The target is polyhydroxyalkanoic acid synthase from Methylosinus, possibly a single domain of it: MQKSIVVTVSHDLGVETARARVAAGLDQLRRDYVDKLAHSEVAWTENAADLKVGAFGHNMQARIDVLADSLRIEVWMPWILAALTGRIQSALADRAGQALRIDHRPKG

The starting design is a 65-residue minibinder: SSAPEIAREAFEEAMEIAREIVEEIRREWEERGEDGEEAEEELREMYVLLTIVLLIIGLLRALVQ

The site is largely hydrophobic, built from target helices bearing Leu29, Tyr33, Ile88 and Leu92 and strands bearing Val7, Met60 and Val75. The binder has two helices. The second supplies most of the nonpolar contacts, while the first adds further packing and a salt bridge to the target's Arg95. Every structure and binding outcome here comes from prediction, not measurement.

## Design 1: position 45

When it comes to serine in place of Glu45, predicted binding stays where it was in the starting design. On the binder's second helix, both side chains rest against the target's Phe56, which suggests that this contact needs neither the length nor the charge of glutamate. The edit is not kept.

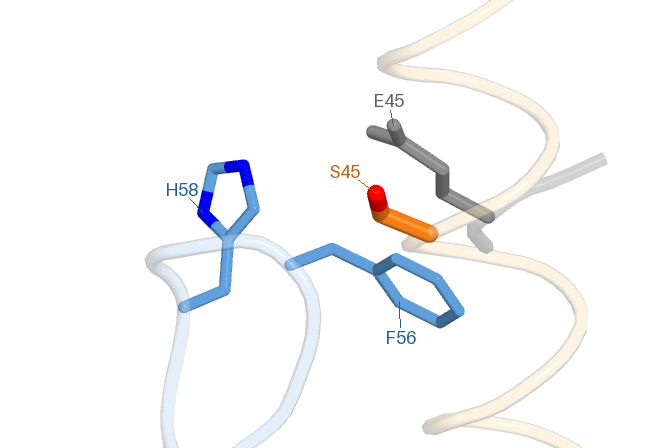
Serine (orange) in place of binder Glu45 (gray), with target Phe56 and His58 in blue. Dashes in these pictures mark polar contacts in a single prediction; the text goes by what most predictions agree on, which may be fewer bonds.

## Design 2: positions 45 and 60

Introduced together, valine in place of Glu45 and isoleucine in place of Leu60 are a setback for predicted binding. Valine keeps the target's Phe56 and adds its His58 and Trp79, while binder Leu49 gains target Ile80. Isoleucine meets the same target residues as leucine: Val22, Leu26, Ile64 and Ile73.

The contacts do not explain the loss. Both new side chains branch at the beta carbon, which may suit the second helix less well, but this pair cannot show which is responsible. Both are dropped.

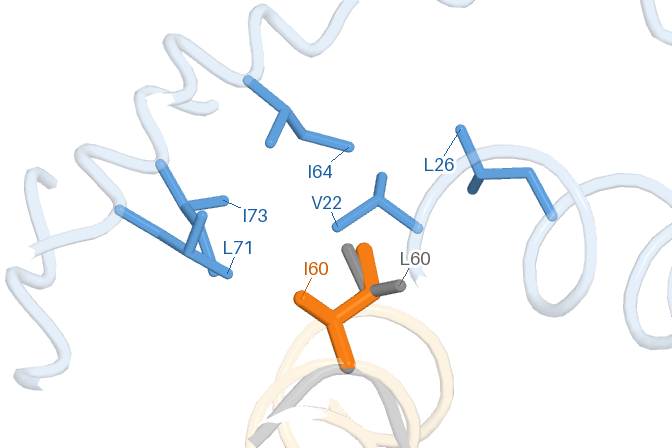
Isoleucine in place of binder Leu60, with target Val22, Leu26, Ile64, Leu71 and Ile73.

## Design 3: position 53

Here phenylalanine in place of Val53 keeps modelled binding steady. From the middle of the second helix, valine contacts the target's Met60, Val75 and Met77. The aromatic ring retains these and extends to target Ile5, Leu92 and Ala96. This hydrophobic patch appears to accept a larger group without rewarding it, and valine stays.

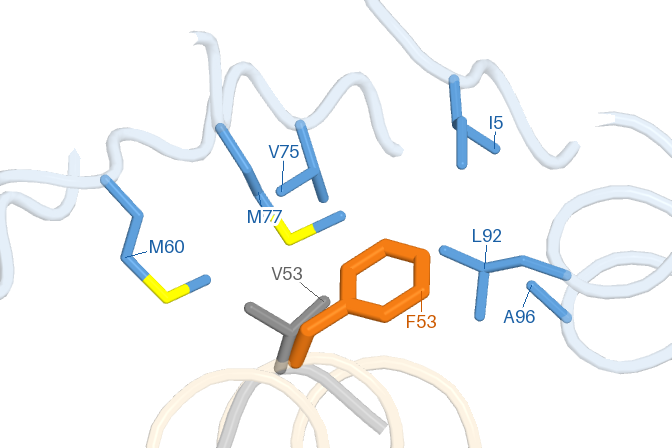
Phenylalanine in place of binder Val53, with target Ile5, Met60, Val75, Met77, Leu92 and Ala96.

## Design 4: position 11

Once asparagine is introduced in place of Phe11, the predicted interaction weakens. Phenylalanine, on the first helix, lies against the target's Tyr33, whereas asparagine finds no lasting partner. A small polar amide probably cannot replace the nonpolar surface buried between two rings. Binder Leu63 picks up target Gly25, evidently without making up the difference, so phenylalanine is retained.

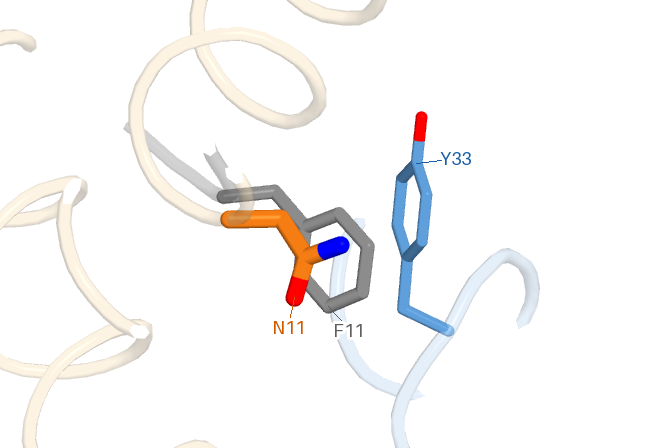
Asparagine in place of binder Phe11, with target Tyr33.

## Design 5: position 25

Valine in place of Ile25 leaves the design a stronger binder in the prediction. This first-helix side chain loses one carbon and changes partner, from the target's Leu84 to its Ile88. Both contacts are hydrophobic, so the gain may reflect a more comfortable fit for the shorter group. The edit is carried forward, making this the best design so far.

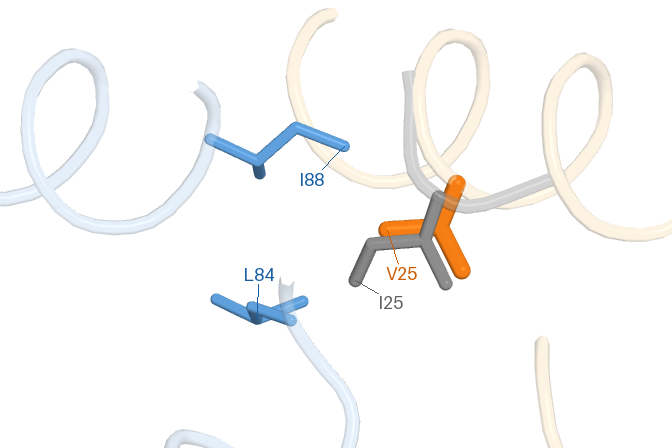
Valine in place of binder Ile25, with target Leu84 and Ile88.

## Design 6: position 65

With isoleucine in place of Gln65, computed binding gets worse. Glutamine, the binder's last residue, sits against the target's Val9 and forms a hydrogen bond to the backbone of its Ser10. Isoleucine only grazes them, and its side chain cannot make that bond. These losses plausibly outweigh a new contact between binder Ile57 and target Val75. Glutamine stays.

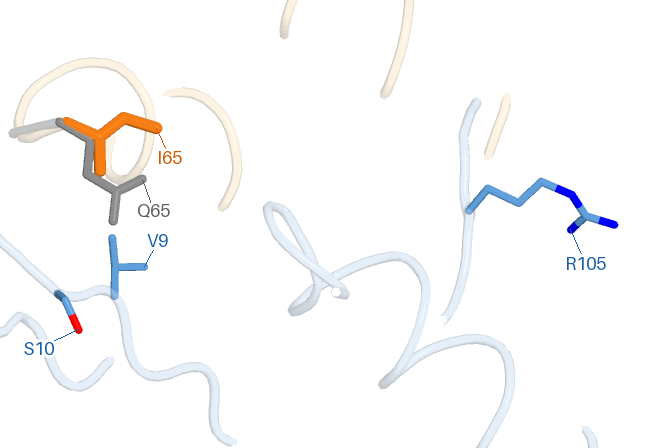
Isoleucine in place of binder Gln65, with target Val9, Ser10 and Arg105.

## Design 7: position 58

Introduced into this binder, leucine in place of Gly58 is a predicted improvement for binding. Glycine, in the second helix, scarcely reaches the target's Ala99 and Leu100, while leucine settles against its Leu92. Leucine offers nonpolar surface and favors a helix more than glycine does, and either property could help.

The binder also shifts on the target. Its Glu13 leaves target Leu100 and, along with its Glu16, forms a salt bridge to target Arg95. Binder Ile21 trades the target's Ala91 and Leu92 for Leu84. The benefit may therefore be spread across the interface. This becomes the best design so far.

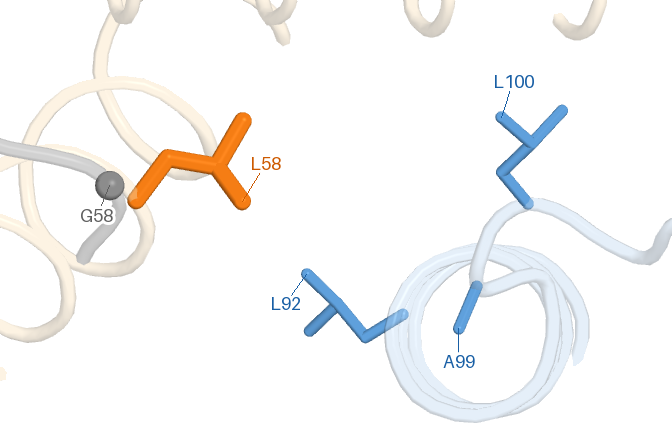
Leucine in place of binder Gly58, with target Leu92, Ala99 and Leu100.

## Design 8: position 17

Here valine in place of Ile17 holds predicted binding level. Either side chain leans from the first helix onto the target's Arg95, so isoleucine's extra carbon seems to contribute little. The edit is not adopted.

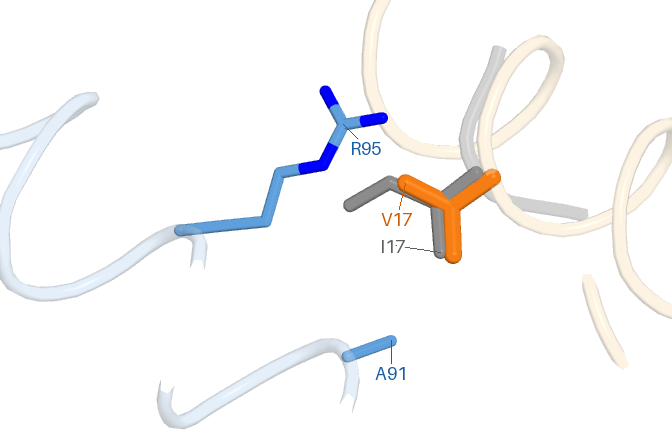
Valine in place of binder Ile17, with target Ala91 and Arg95.

## Design 9: positions 3 and 55

Once the binder has isoleucine in place of Ala3 and serine in place of Leu55, the modelled interaction strengthens. Alanine only brushes the target's Gln28, but isoleucine packs against both that residue and target Ala24. On the second helix, serine keeps leucine's contact with target Leu29 and gives up target Tyr33.

The start of the first helix now engages more fully: binder Pro4, Ala7 and Arg8 meet target Gln28, Leu29 and Tyr33, respectively. Meanwhile, binder Ile21 loses target Ile88, and binder Ile56 loses target Leu29. Isoleucine may anchor the helix end while serine makes room for its approach, but neither edit is tested alone. Both pass into the best design so far.

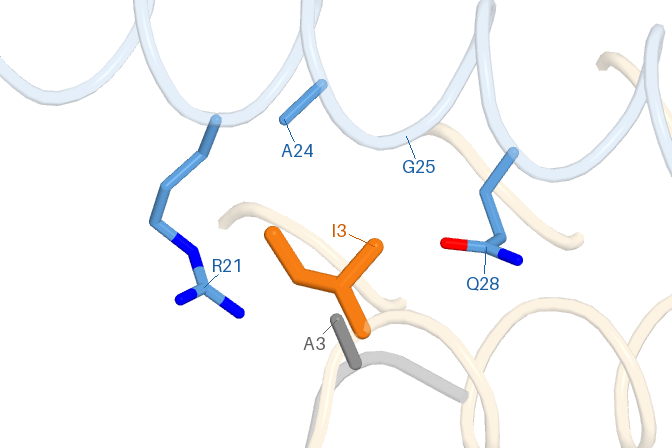
Isoleucine in place of binder Ala3, with target Arg21, Ala24, Gly25 and Gln28.

## Design 10: position 4

Leucine in place of Pro4 leaves a binder predicted to be about equally good. Both residues contact the target's Gln28. Proline is often tolerated in the first turn of a helix, so there may be little strain to relieve. Proline remains.

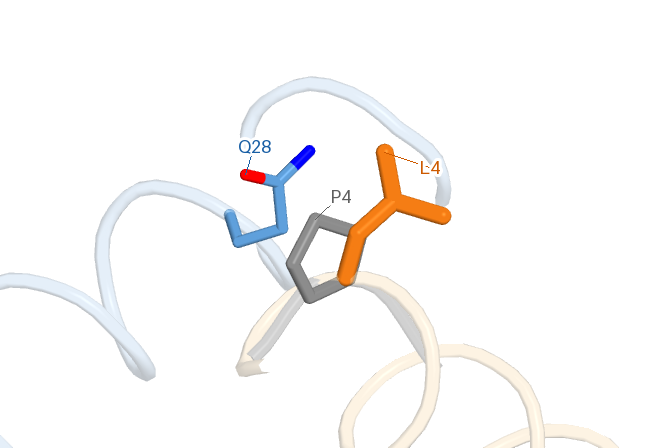
Leucine in place of binder Pro4, with target Gln28.

## Design 11: position 21

When it comes to methionine in place of Ile21, expected binding stays about where it was. From the first helix, isoleucine touches the target's Leu84 and Arg87, and methionine also reaches its Ile88. The cost of ordering a more flexible side chain may cancel the extra packing. Isoleucine is kept.

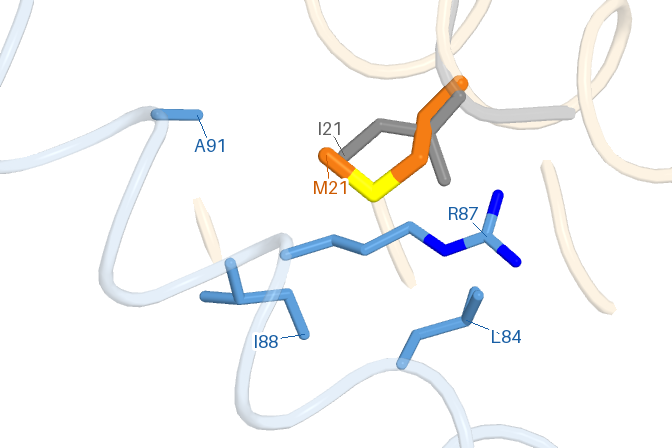
Methionine in place of binder Ile21, with target Leu84, Arg87, Ile88 and Ala91.

## Design 12: position 5

Introduced into the first helix, isoleucine in place of Glu5 is a neutral change for predicted binding. Neither residue holds a steady contact with the target, so the added hydrophobic surface presumably has nothing to bury against. The edit is set aside.

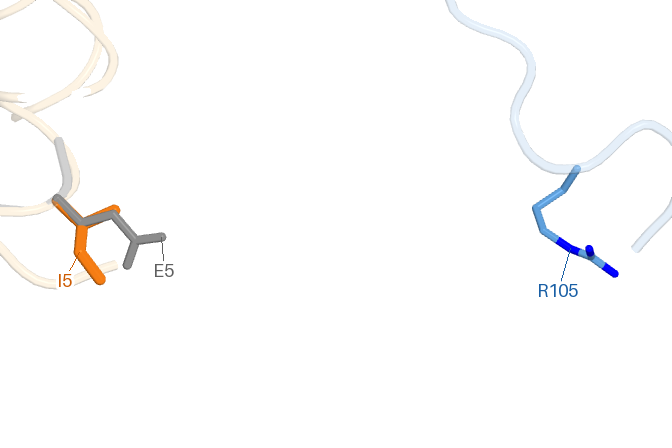
Isoleucine in place of binder Glu5, with target Arg105.

## Design 13: positions 6 and 42

Here asparagine in place of Ile6 and leucine in place of Glu42 keep computed binding steady. Position 6, on the first helix, only skims the target's Arg21 either way. On the second helix, glutamate packs against target Ile80, which leucine hardly touches despite being nonpolar.

Elsewhere, binder Glu45 gains a hydrogen bond to target His58, while binder Ile56 and Leu59 lose target Met60 and Leu26, respectively. These changes may offset one another. Neither edit is kept.

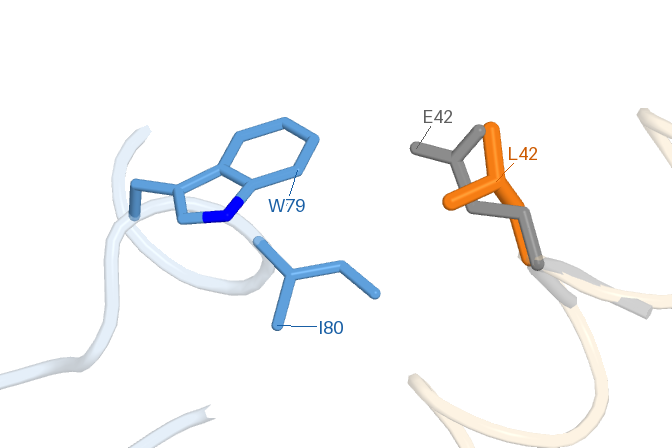
Leucine in place of binder Glu42, with target Trp79 and Ile80.

## Design 14: positions 45 and 63

Once proline stands in place of Glu45 and phenylalanine in place of Leu63, the predicted interaction weakens. Proline still contacts the target's Phe56. Near the end of the same helix, phenylalanine lies against target Arg21 and Val22, but leucine's backbone hydrogen bond to Arg21 and its contact with target Gly25 are gone.

Binder Glu42, Leu49 and Ile56 lose target Ile80, Phe56 and Met60, respectively, although binder Ile21 regains target Ile88. Proline could be distorting the second helix, or the lost hydrogen bond could matter, and the pair does not separate these explanations. Both edits are dropped.

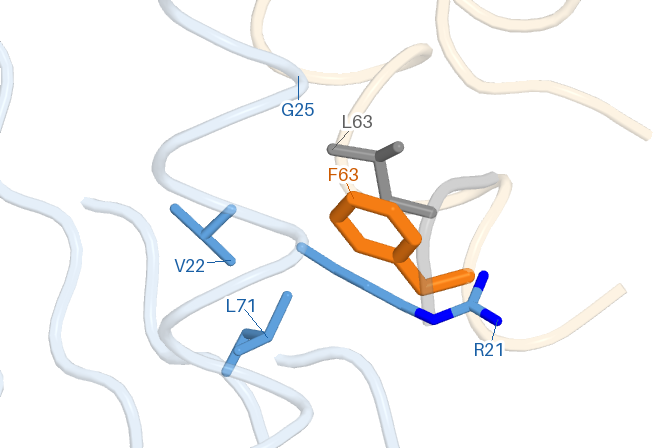
Phenylalanine in place of binder Leu63, with target Arg21, Val22, Gly25 and Leu71.

## Design 15: position 60

Isoleucine in place of Leu60, now alone, leaves a comparable binder in the prediction. It keeps the target's Val22, Ile64 and Ile73 and exchanges target Leu26 for Leu71, so the pocket seems to accept either isomer. This points toward valine as the difficulty in design 2, though the binder has changed since then. Leucine stays.

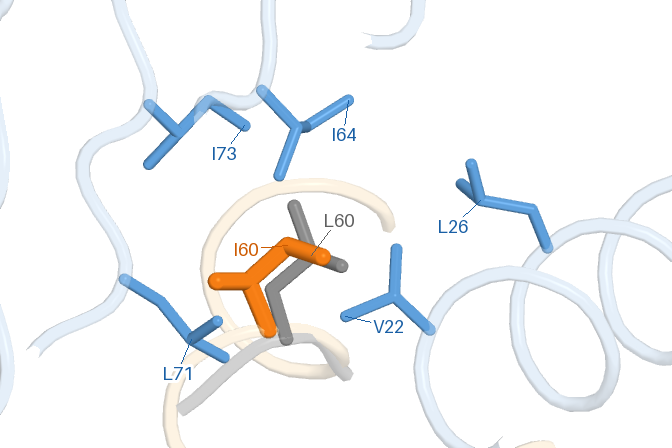
Isoleucine in place of binder Leu60, with target Val22, Leu26, Ile64, Leu71 and Ile73.

## Design 16: position 45

With arginine in place of Glu45, modelled binding stays much as it was. The contact with the target's Phe56 survives the charge reversal. Since glutamate, serine and arginine all serve, charge appears unimportant here. The edit is not carried forward.

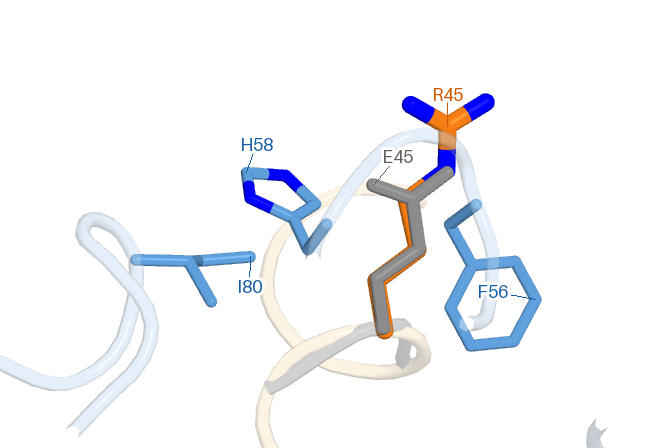
Arginine in place of binder Glu45, with target Phe56, His58 and Ile80.

## What the target favors

The best design overall is design 9: SSIPEIAREAFEEAMEIAREIVEEVRREWEERGEDGEEAEEELREMYVLLTIVLSIILLLRALVQ

It carries isoleucine in place of Ala3, valine in place of Ile25, serine in place of Leu55 and leucine in place of Gly58. Its predicted binding is far better than that of the starting design, and its interface is modelled with confidence.

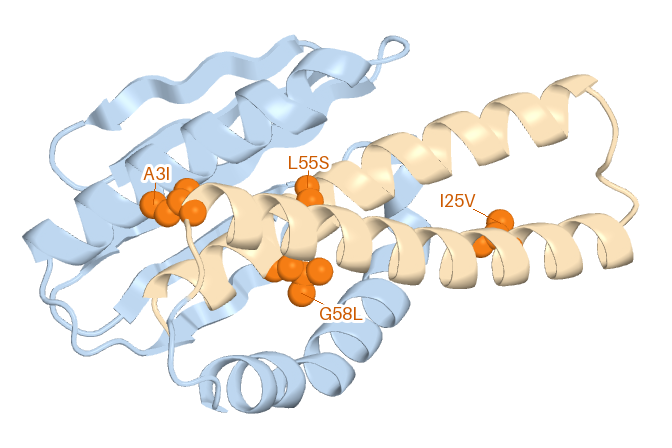
The final complex, with the target pale blue, the binder pale orange and side chains that differ from the start as orange spheres.

The predictions favor a hydrophobic face on the binder's second helix. Binder Val48 and Leu49 cover target Phe56, Val53 meets target Met60 and Val75, Leu54 and Leu58 meet target Leu92, and Leu60 occupies the pocket around target Val22 and Ile73. Leucine is preferred to glycine at position 58, whereas extra bulk at position 53 brings no gain.

On the first helix, they favor phenylalanine at position 11 against target Tyr33, valine at 25, and isoleucine at 3 together with serine at 55 on the neighboring helix. Acidic side chains complement the target's arginines, with binder Glu13 pairing with target Arg95, and binder Glu24 and Glu28 with target Arg87, although no edit tests these bridges directly.

The predictions argue against asparagine at binder position 11 and isoleucine in place of the terminal glutamine. Valine or proline at 45 and phenylalanine at 63 also deserve caution, though each appears only in a paired edit. Extra contacts or added hydrophobicity alone do not reliably improve predicted binding; what seems to count is how a side chain fits and how it lets both helices sit on the target.